Nanobody variants against a Meloidogyne TDP-43 N-terminal domain-containing protein

The target is the TAR DNA-binding protein 43 N-terminal domain-containing protein from Meloidogyne.

Target sequence: MSEQRFVKVREDGEIVAVPLSPTGELSLHMLKIAFPRAYGLKYTDQIVPTRPNPSKYLVYFDGKEFFSDPIAGWNGIFEVMCTPPPPSPPRRPMSGILS

Starting nanobody, numbered sequentially along the chain: QVQLQESGGGLVQAGGSLRLSCAASGRSFRPLLMGWYRQAPGKERELVATIFSRGPTYYADSVRGRFTIARDNAKNTVYLQMNSLNPEDTAVYYCNAFVLWDDSDDSAQYWGQGTQVTVSS

The predicted pose of the binder on its target:
Amino acid sequence: MSEQRFVKVREDGEIVAVPLSPTGELSLHMLKIAFPRAYGLKYTDQIVPTRPNPSKYLVYFDGKEFFSDPIAGWNGIFEVMCTPPPPSPPRRPMSGILS
Amino acid sequence: QVQLQESGGGLVQAGGSLRLSCAASGRSFRPLLMGWYRQAPGKERELVATIFSRGPTYYADSVRGRFTIARDNAKNTVYLQMNSLNPEDTAVYYCNAFVLWDDSDDSAQYWGQGTQVTVSS
Repeated sequence: MSEQRFVKVREDGEIVAVPLSPTGELSLHMLKIAFPRAYGLKYTDQIVPTRPNPSKYLVYFDGKEFFSDPIAGWNGIFEVMCTPPPPSPPRRPMSGILS
Repeated sequence: QVQLQESGGGLVQAGGSLRLSCAASGRSFRPLLMGWYRQAPGKERELVATIFSRGPTYYADSVRGRFTIARDNAKNTVYLQMNSLNPEDTAVYYCNAFVLWDDSDDSAQYWGQGTQVTVSS
């Protein structure tokens, strides 16, 4: 039987596994189920060779649906890139609305 | 080192319900991802439902709205409630777990032996 493949992804120190597609890509849709604000994926320091410029850590994204062909494969741990959370909604007065 | 024990399969008439269980046992581990796959004769194994360690769930389109996955962390057990079954749901259902060992960053994948679900018309 074919093995299911997965990728380990970190956010804020916590590791989460996300399944890869049958063809070995990571779908943005699947990533967003685990991380709703995800928009990108990058290598961690553990995967990338030492260098002075960390902006080179992005995993290829096809612009539509899939991340693919990371350097050295899907082994190791990747870091998710997320938009900031939305601002907390204003707190509604509970029992004080009697005016 | 982790064993997955499936139960709850069987024969059921169309429109009926079944609840599958998968209990994980073994040394100290943390499940990163648990889920259910199915394989009908002559077809490829497909992902049915999965539950991420943080709680979010995924369902294949063919089962969304009819199946519900849930997890009991205290028992390391995942459940698949299957409602409104139809003959196309007939398959062997396999539990899958991705785990992280408590004493390392090593991970491993385990499969159950499978439980047959047969839906008659």

Nothing here is measured in a laboratory: every structure and every outcome is a computed prediction.

Variant 1 combines P56G in CDR2 with L100I in CDR3. The binder's Pro56 rests against target Ile33, while Leu100 has no consistent contact. The modelled interface improves, and this variant becomes the parent. Gly56 only grazes target Ile33, as Ile100 does target Ile15. Nearby, binder Ser53 gains a hydrogen bond to target Glu14 and Leu32 meets target Lys8, though Arg54 leaves target Val16. The loops may be settling into a better fit, but neither substitution can be credited alone.

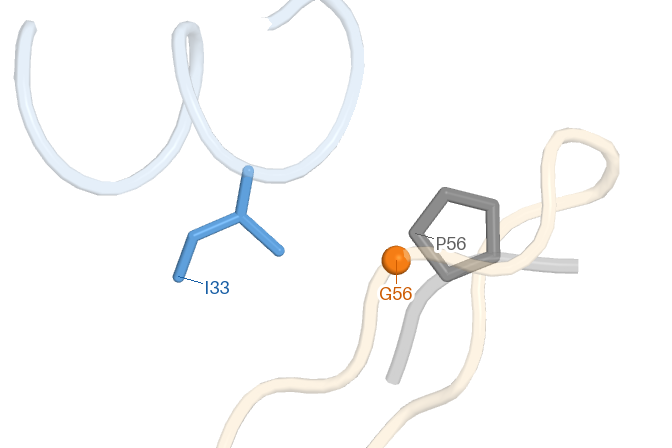
P56G beside target Ile33, with the old side chain in gray, the new one in orange and target residues in blue. In every panel, a dashed line is a polar contact in that particular model; the text follows the consensus of the predictions, so the two can differ.

Variant 2 is F52G. In CDR2, Phe52 lies against target Val18, Pro19 and the helix residues Met30, Ile33 and Ala34. The substitution is expected to hurt badly, and the parent stays. The binder can no longer be placed reliably, probably because glycine leaves this hydrophobic patch uncovered.

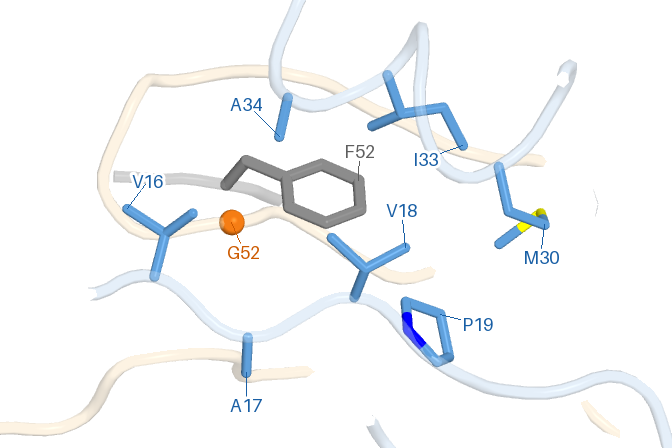
F52G with target Val16 to Pro19, Met30, Ile33 and Ala34.

Variant 3 makes P31S in CDR1, where the proline has no lasting contact with the target. This is expected to help, and it is carried forward in the new parent. Ser31 hydrogen-bonds to the backbone of target Ile15. Binder Ile100 now lies against target Lys8 and Ile15, while Leu32 withdraws from both and from Ala17. The likely benefit is a hydroxyl that can pair with the target strand, something proline cannot offer.

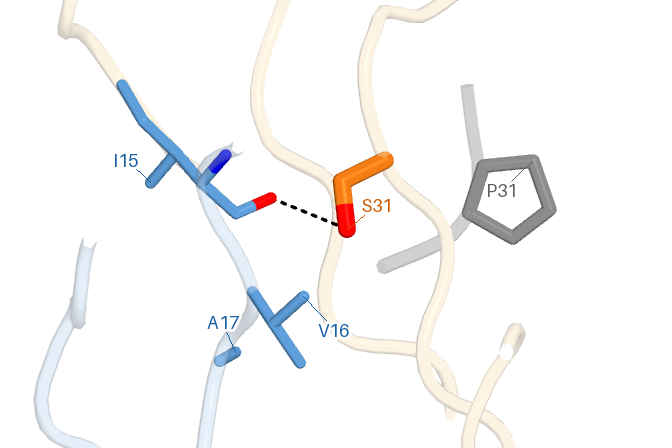
P31S near target Ile15, Val16 and Ala17, with the old binder superimposed on the new pose.

Variant 4 is F52V, at a phenylalanine that now covers target Val16 as well as Val18, Pro19, Met30, Ile33 and Ala34. The modelled interface deteriorates sharply, so the parent is kept. No dependable binding arrangement emerges. Valine is hydrophobic, but it is probably too short to span the strand and helix as the ring does.

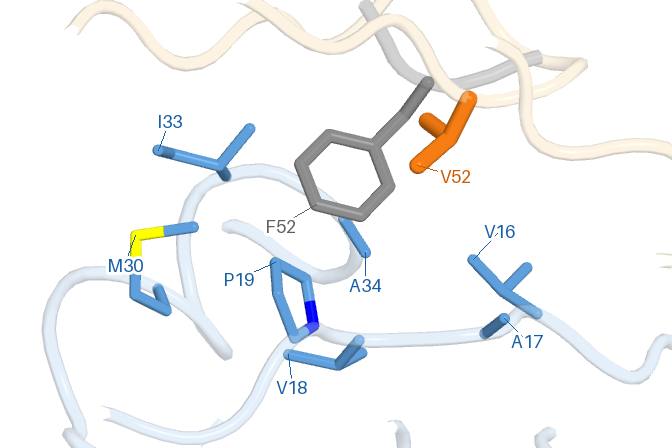
F52V with target Val16 to Pro19, Met30, Ile33 and Ala34.

Variant 5 pairs L33A in CDR1 with F98L in CDR3. Both original side chains touch target Phe6 and Ala17. Together the substitutions are expected to hurt greatly and are dropped. The binder's position becomes uncertain. Shrinking two residues over the same nonpolar surface plausibly leaves a gap, though their shares cannot be separated.

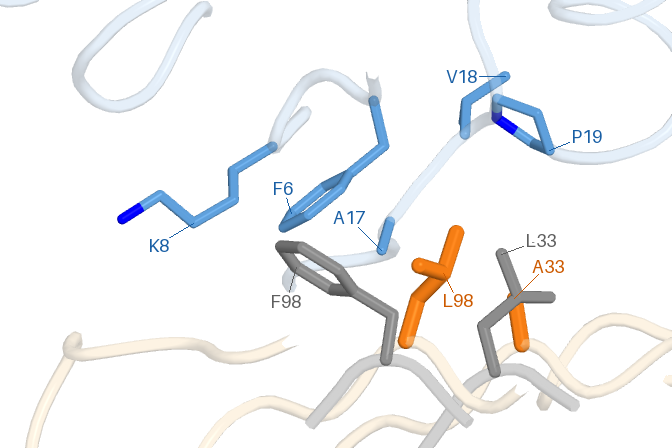
F98L and L33A near target Phe6, Lys8, Ala17, Val18 and Pro19.

Variant 6 carries D105Y in CDR3. Asp105 touches target Ile77 and hydrogen-bonds through its backbone to target Lys8. The modelled interface holds about level, and the parent remains. Tyr105 keeps both interactions and also reaches target Ile15. A backbone bond needs no particular side chain, which may explain the tolerance, but the added contact brings no clear benefit.

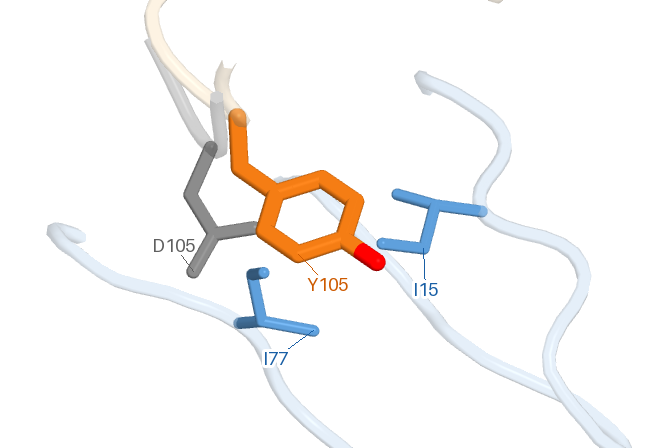
D105Y beside target Ile15 and Ile77.

Variant 7 joins T50P in CDR2 with D105N. Thr50 has no regular partner in the parent, and Asp105 contacts target Lys8 and Ile77. The pair is expected to hurt and is not kept. Pro50 stays clear of the target and Asn105 preserves the aspartate's contacts, but binder Gln109 loses its hydrogen bond to target Glu3 and its packing against Gln4. Proline may distort the strand leading into CDR2, although the local contacts do not explain the result.

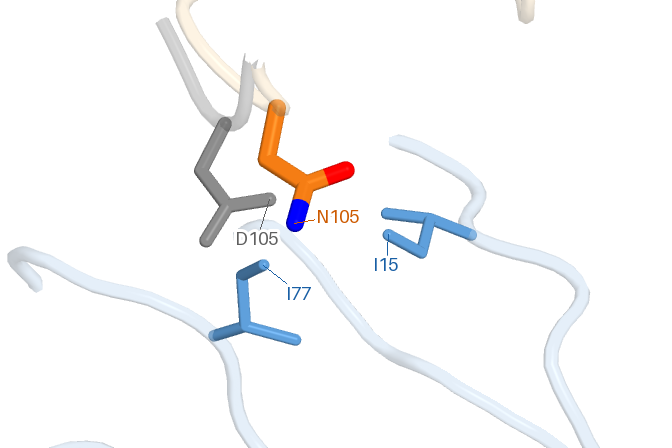
D105N beside target Ile15 and Ile77.

Variant 8 brings together F52W, R54K, Y58F and I100Y. Phe52 covers the hydrophobic patch, and Tyr58 shares target Met30 and Ile33 with it. Arg54 forms salt bridges with target Glu11 and Glu14 and touches Phe35, while Ile100 meets target Lys8, Ile15 and Val16. The modelled interface deteriorates severely, and the parent stands. No credible complex is predicted. The larger rings at 52 and 100 may crowd the site, but any of the four substitutions could contribute.

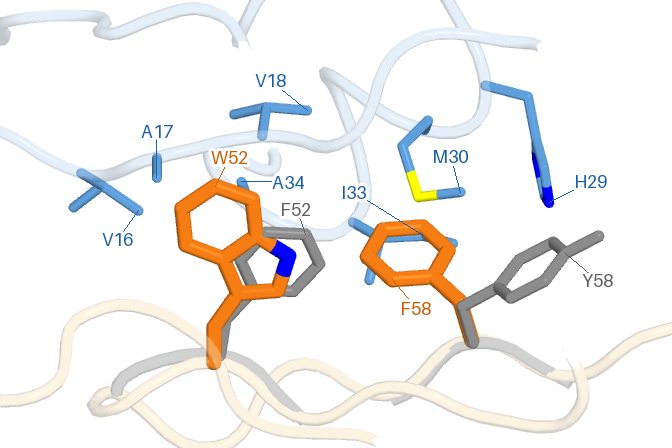
F52W and Y58F near target Val16 to Val18, His29, Met30, Ile33 and Ala34, with the variant overlaid on the parent's pose.

Variant 9 contains F52V, F98N, D105F and S107E. Phe52 sits on its patch and Phe98 on target Phe6 and Ala17. Asp105 contacts target Lys8 and Ile77, and Ser107 brushes that lysine. This set is expected to hurt heavily and is discarded. The binder finds no settled position. F52V does this by itself, so little can be learned about the other three.

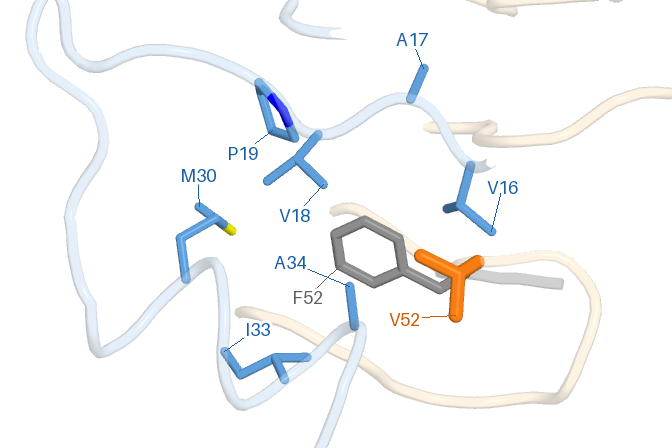
F52V with target Val16 to Pro19, Met30, Ile33 and Ala34, with the variant overlaid on the parent's pose.

Variant 10 makes L33Q and R54Y. Leu33 touches target Phe6 and Ala17, and Arg54 pairs with target Glu11 and Glu14 beside Phe35. The modelled interface deteriorates by a wide margin, leaving the parent in place. The docking is too uncertain to read contacts from. Tyrosine cannot form salt bridges and glutamine brings a polar amide to a nonpolar surface, so either could be costly.

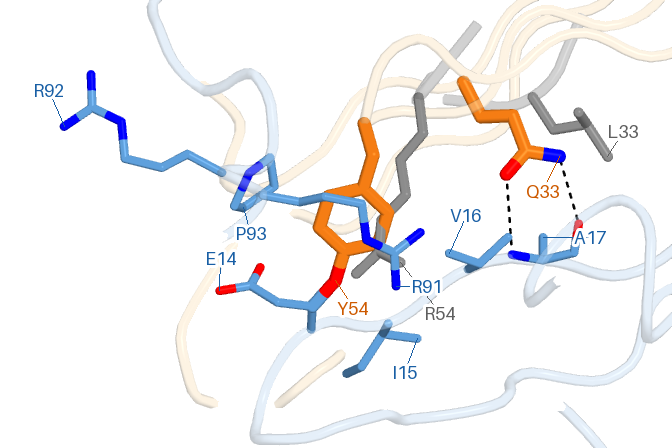
R54Y and L33Q near target Glu14 to Ala17 and Arg91 to Pro93.

Variant 11 combines L33F, R54K, N96Y and Q109R. Leu33 and Arg54 start from the contacts just described, and in CDR3 Asn96 skims target Phe6. Gln109 hydrogen-bonds to target Glu3 and the Gln4 backbone, lying against both residues and Phe6. The combination is expected to hurt, and the parent is retained.

Phe33 keeps target Phe6 and trades Ala17 for Pro19, and Tyr96 also meets Phe6. Lys54 keeps target Glu11 and Phe35 but not Glu14, while Arg109 holds only the backbone bond. Binder Leu32 returns to target Ile15 and Ala17, making a backbone hydrogen bond with the latter, but Phe52 loses target Val18 and Ile100 loses Lys8 and Ile15. The gains apparently fail to offset the losses.

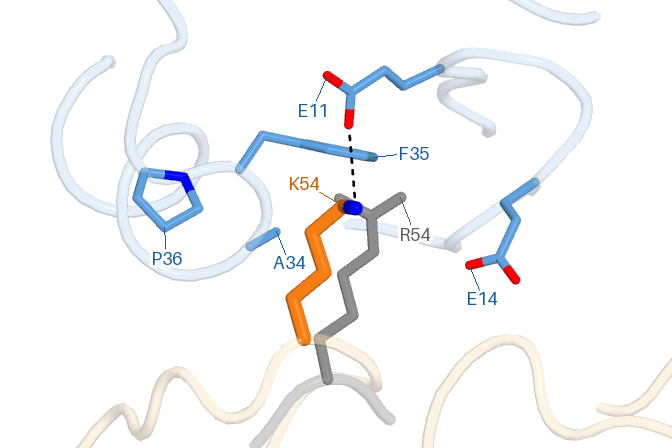
R54K with target Glu11, Glu14, Ala34, Phe35 and Pro36.

Variant 12 has F52L, F98N, I100S and S107A. Phe52 covers the patch between strand and helix, and Phe98 touches target Phe6 and Ala17. Ile100 meets target Lys8, Ile15 and Val16, with Ser107 just reaching the lysine. A large deterioration of the modelled interface follows, and the parent is unchanged. The binder has no well-defined placement, plausibly because so much nonpolar surface is removed at once.

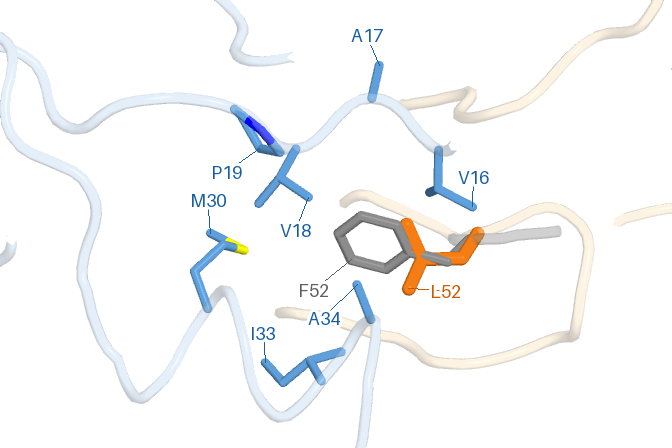
F52L with target Val16 to Pro19, Met30, Ile33 and Ala34, with the variant overlaid on the parent's pose.

Variant 13 is Q109Y alone. Gln109 nestles among target Glu3, Gln4 and Phe6, hydrogen-bonding to Glu3 and the Gln4 backbone. The substitution is expected to hurt a great deal and is set aside. The prediction no longer settles on a binding mode. A slim amide can donate and accept hydrogen bonds here, and a bulky, rigid ring probably cannot match its geometry.

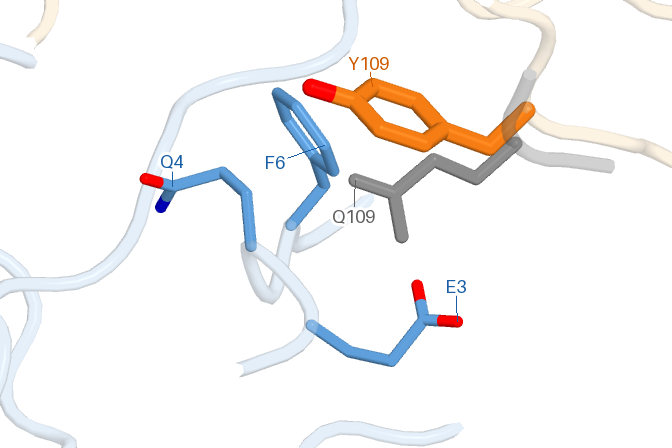
Q109Y with target Glu3, Gln4 and Phe6.

Variant 14 introduces G56E, T57Y, F98M and D106M. Gly56 and Thr57 lightly touch target Ile33, Phe98 rests on target Phe6 and Ala17, and Asp106 grazes target Lys8. The modelled interface deteriorates steeply, so the parent carries on. No trustworthy complex results. Added bulk beside the target helix and the loss of the ring at 98 are both possible causes.

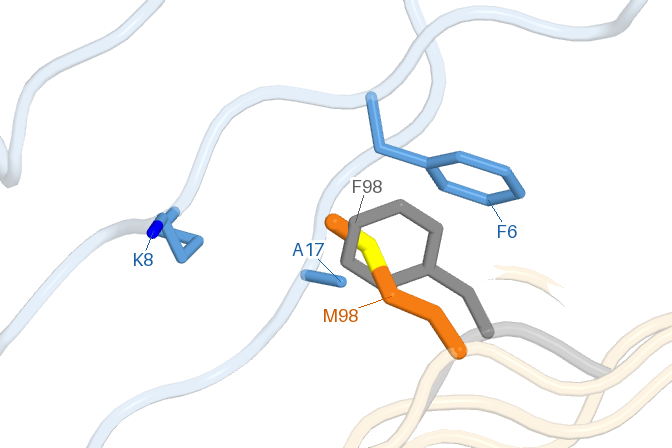
F98M near target Phe6, Lys8 and Ala17.

Variant 15 pairs L33Q with F98V, replacing two residues that share target Phe6 and Ala17. These substitutions are expected to hurt and are not carried forward. Val98 still touches both, Gln33 keeps only Ala17, and binder Ser53 hydrogen-bonds to target Glu14. Thinner coverage of Phe6 may account for the decline. The binder does stay docked with Gln33, which hints that R54Y contributes to the larger loss in variant 10.

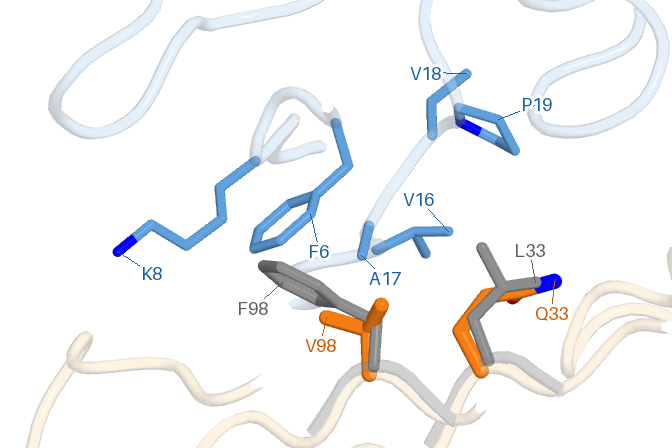
L33Q and F98V near target Phe6, Lys8 and Val16 to Pro19.

Variant 16 combines L32S, L33T, S104T and D105Y. Leu32 and Ser104 have no persistent contacts in the parent. Leu33 touches target Phe6 and Ala17, and Asp105 contacts target Lys8 and Ile77. The modelled interface improves, making this the new parent with all four substitutions.

Thr33 keeps the leucine's contacts and adds a hydrogen bond to the backbone of target Ala17. Ser32 and Thr104 stay off the target, and Tyr105 rests on target Ile15 rather than Lys8 and Ile77. Target Lys8 loses binder Ile100 but gains contact with Phe98 and a hydrogen bond from Ser107. Threonine offers both a methyl for packing and a hydroxyl for the strand, which makes it a plausible contributor. D105Y alone makes little difference, and the other substitutions are not isolated.

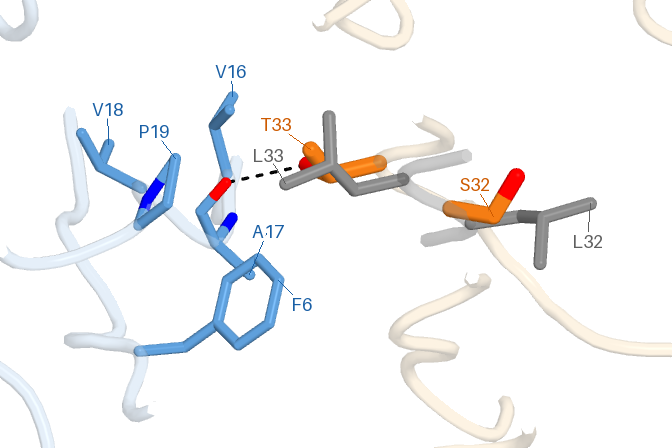
L33T and L32S near target Phe6 and Val16 to Pro19.

Variant 17 is T33M, replacing the threonine that touches target Phe6 and Ala17 and bonds to the Ala17 backbone. It is expected to hurt severely, and the parent is kept. Met33 extends to target Val18 and Pro19 but lacks the hydrogen bond. Binder Phe52 loses target Val16, and both Phe98 and Ser107 lose target Lys8. In exchange, Ile100 reaches target Val16 and Arg54 bonds to the backbone of target Ala34. Since leucine is tolerated here, the missing hydroxyl is probably only part of the cause, and the longer chain may also displace neighboring contacts.

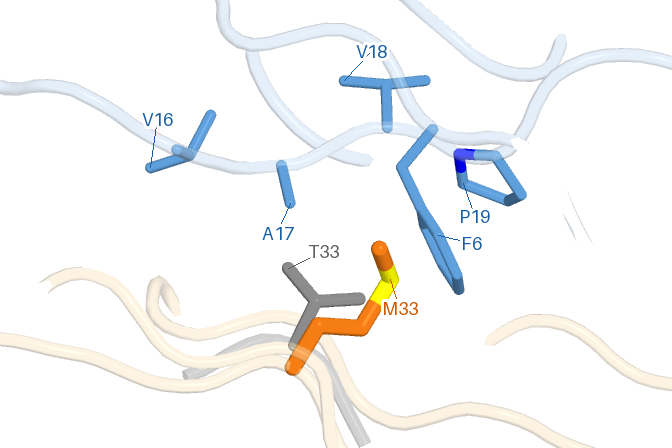
T33M with target Phe6 and Val16 to Pro19.

The best design overall is variant 16, which carries P31S, L32S, L33T, P56G, L100I, S104T and D105Y. Its modelled interface is confidently predicted and greatly improved over the start.

Final sequence: QVQLQESGGGLVQAGGSLRLSCAASGRSFRSSTMGWYRQAPGKERELVATIFSRGGTYYADSVRGRFTIARDNAKNTVYLQMNSLNPEDTAVYYCNAFVIWDDTYDSAQYWGQGTQVTVSS

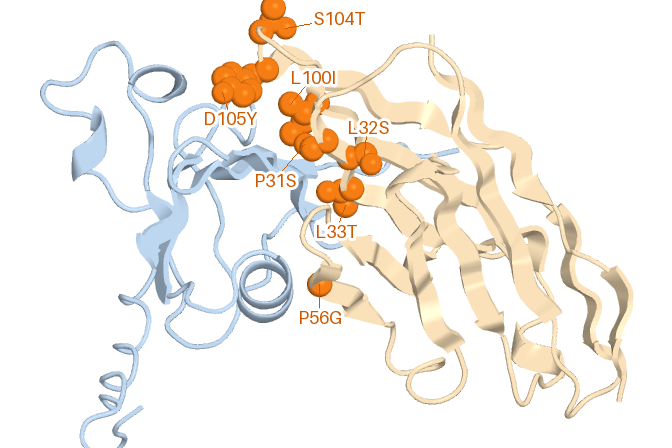
The final complex, with the target in pale blue, the binder in pale orange and side chains that differ from the start as orange spheres.

Against this target, the predictions favor phenylalanine at binder position 52, spanning target Val16, Val18, Pro19, Met30, Ile33 and Ala34, with Tyr58 beside it on the helix. They favor Gln109 for its hydrogen bonds to target Glu3 and the Gln4 backbone, and a compact threonine at 33 that both packs and bonds at target Ala17. Phe98 over target Phe6, Lys8 and Ala17 also appears worth keeping, although it is only ever replaced alongside other residues. Binder Ile100 and Tyr105 cover target Ile15, Ser107 bonds to target Lys8, and framework Tyr37, Arg45 and Trp111 meet the target's N-terminus.

The predictions also favor Ser31 over proline and retaining Arg54, though neither is among the final design's steady contacts. They argue most directly against a small residue at 52, tyrosine at 109 and methionine at 33, and they give no reason to add contacts at the expense of a close fit.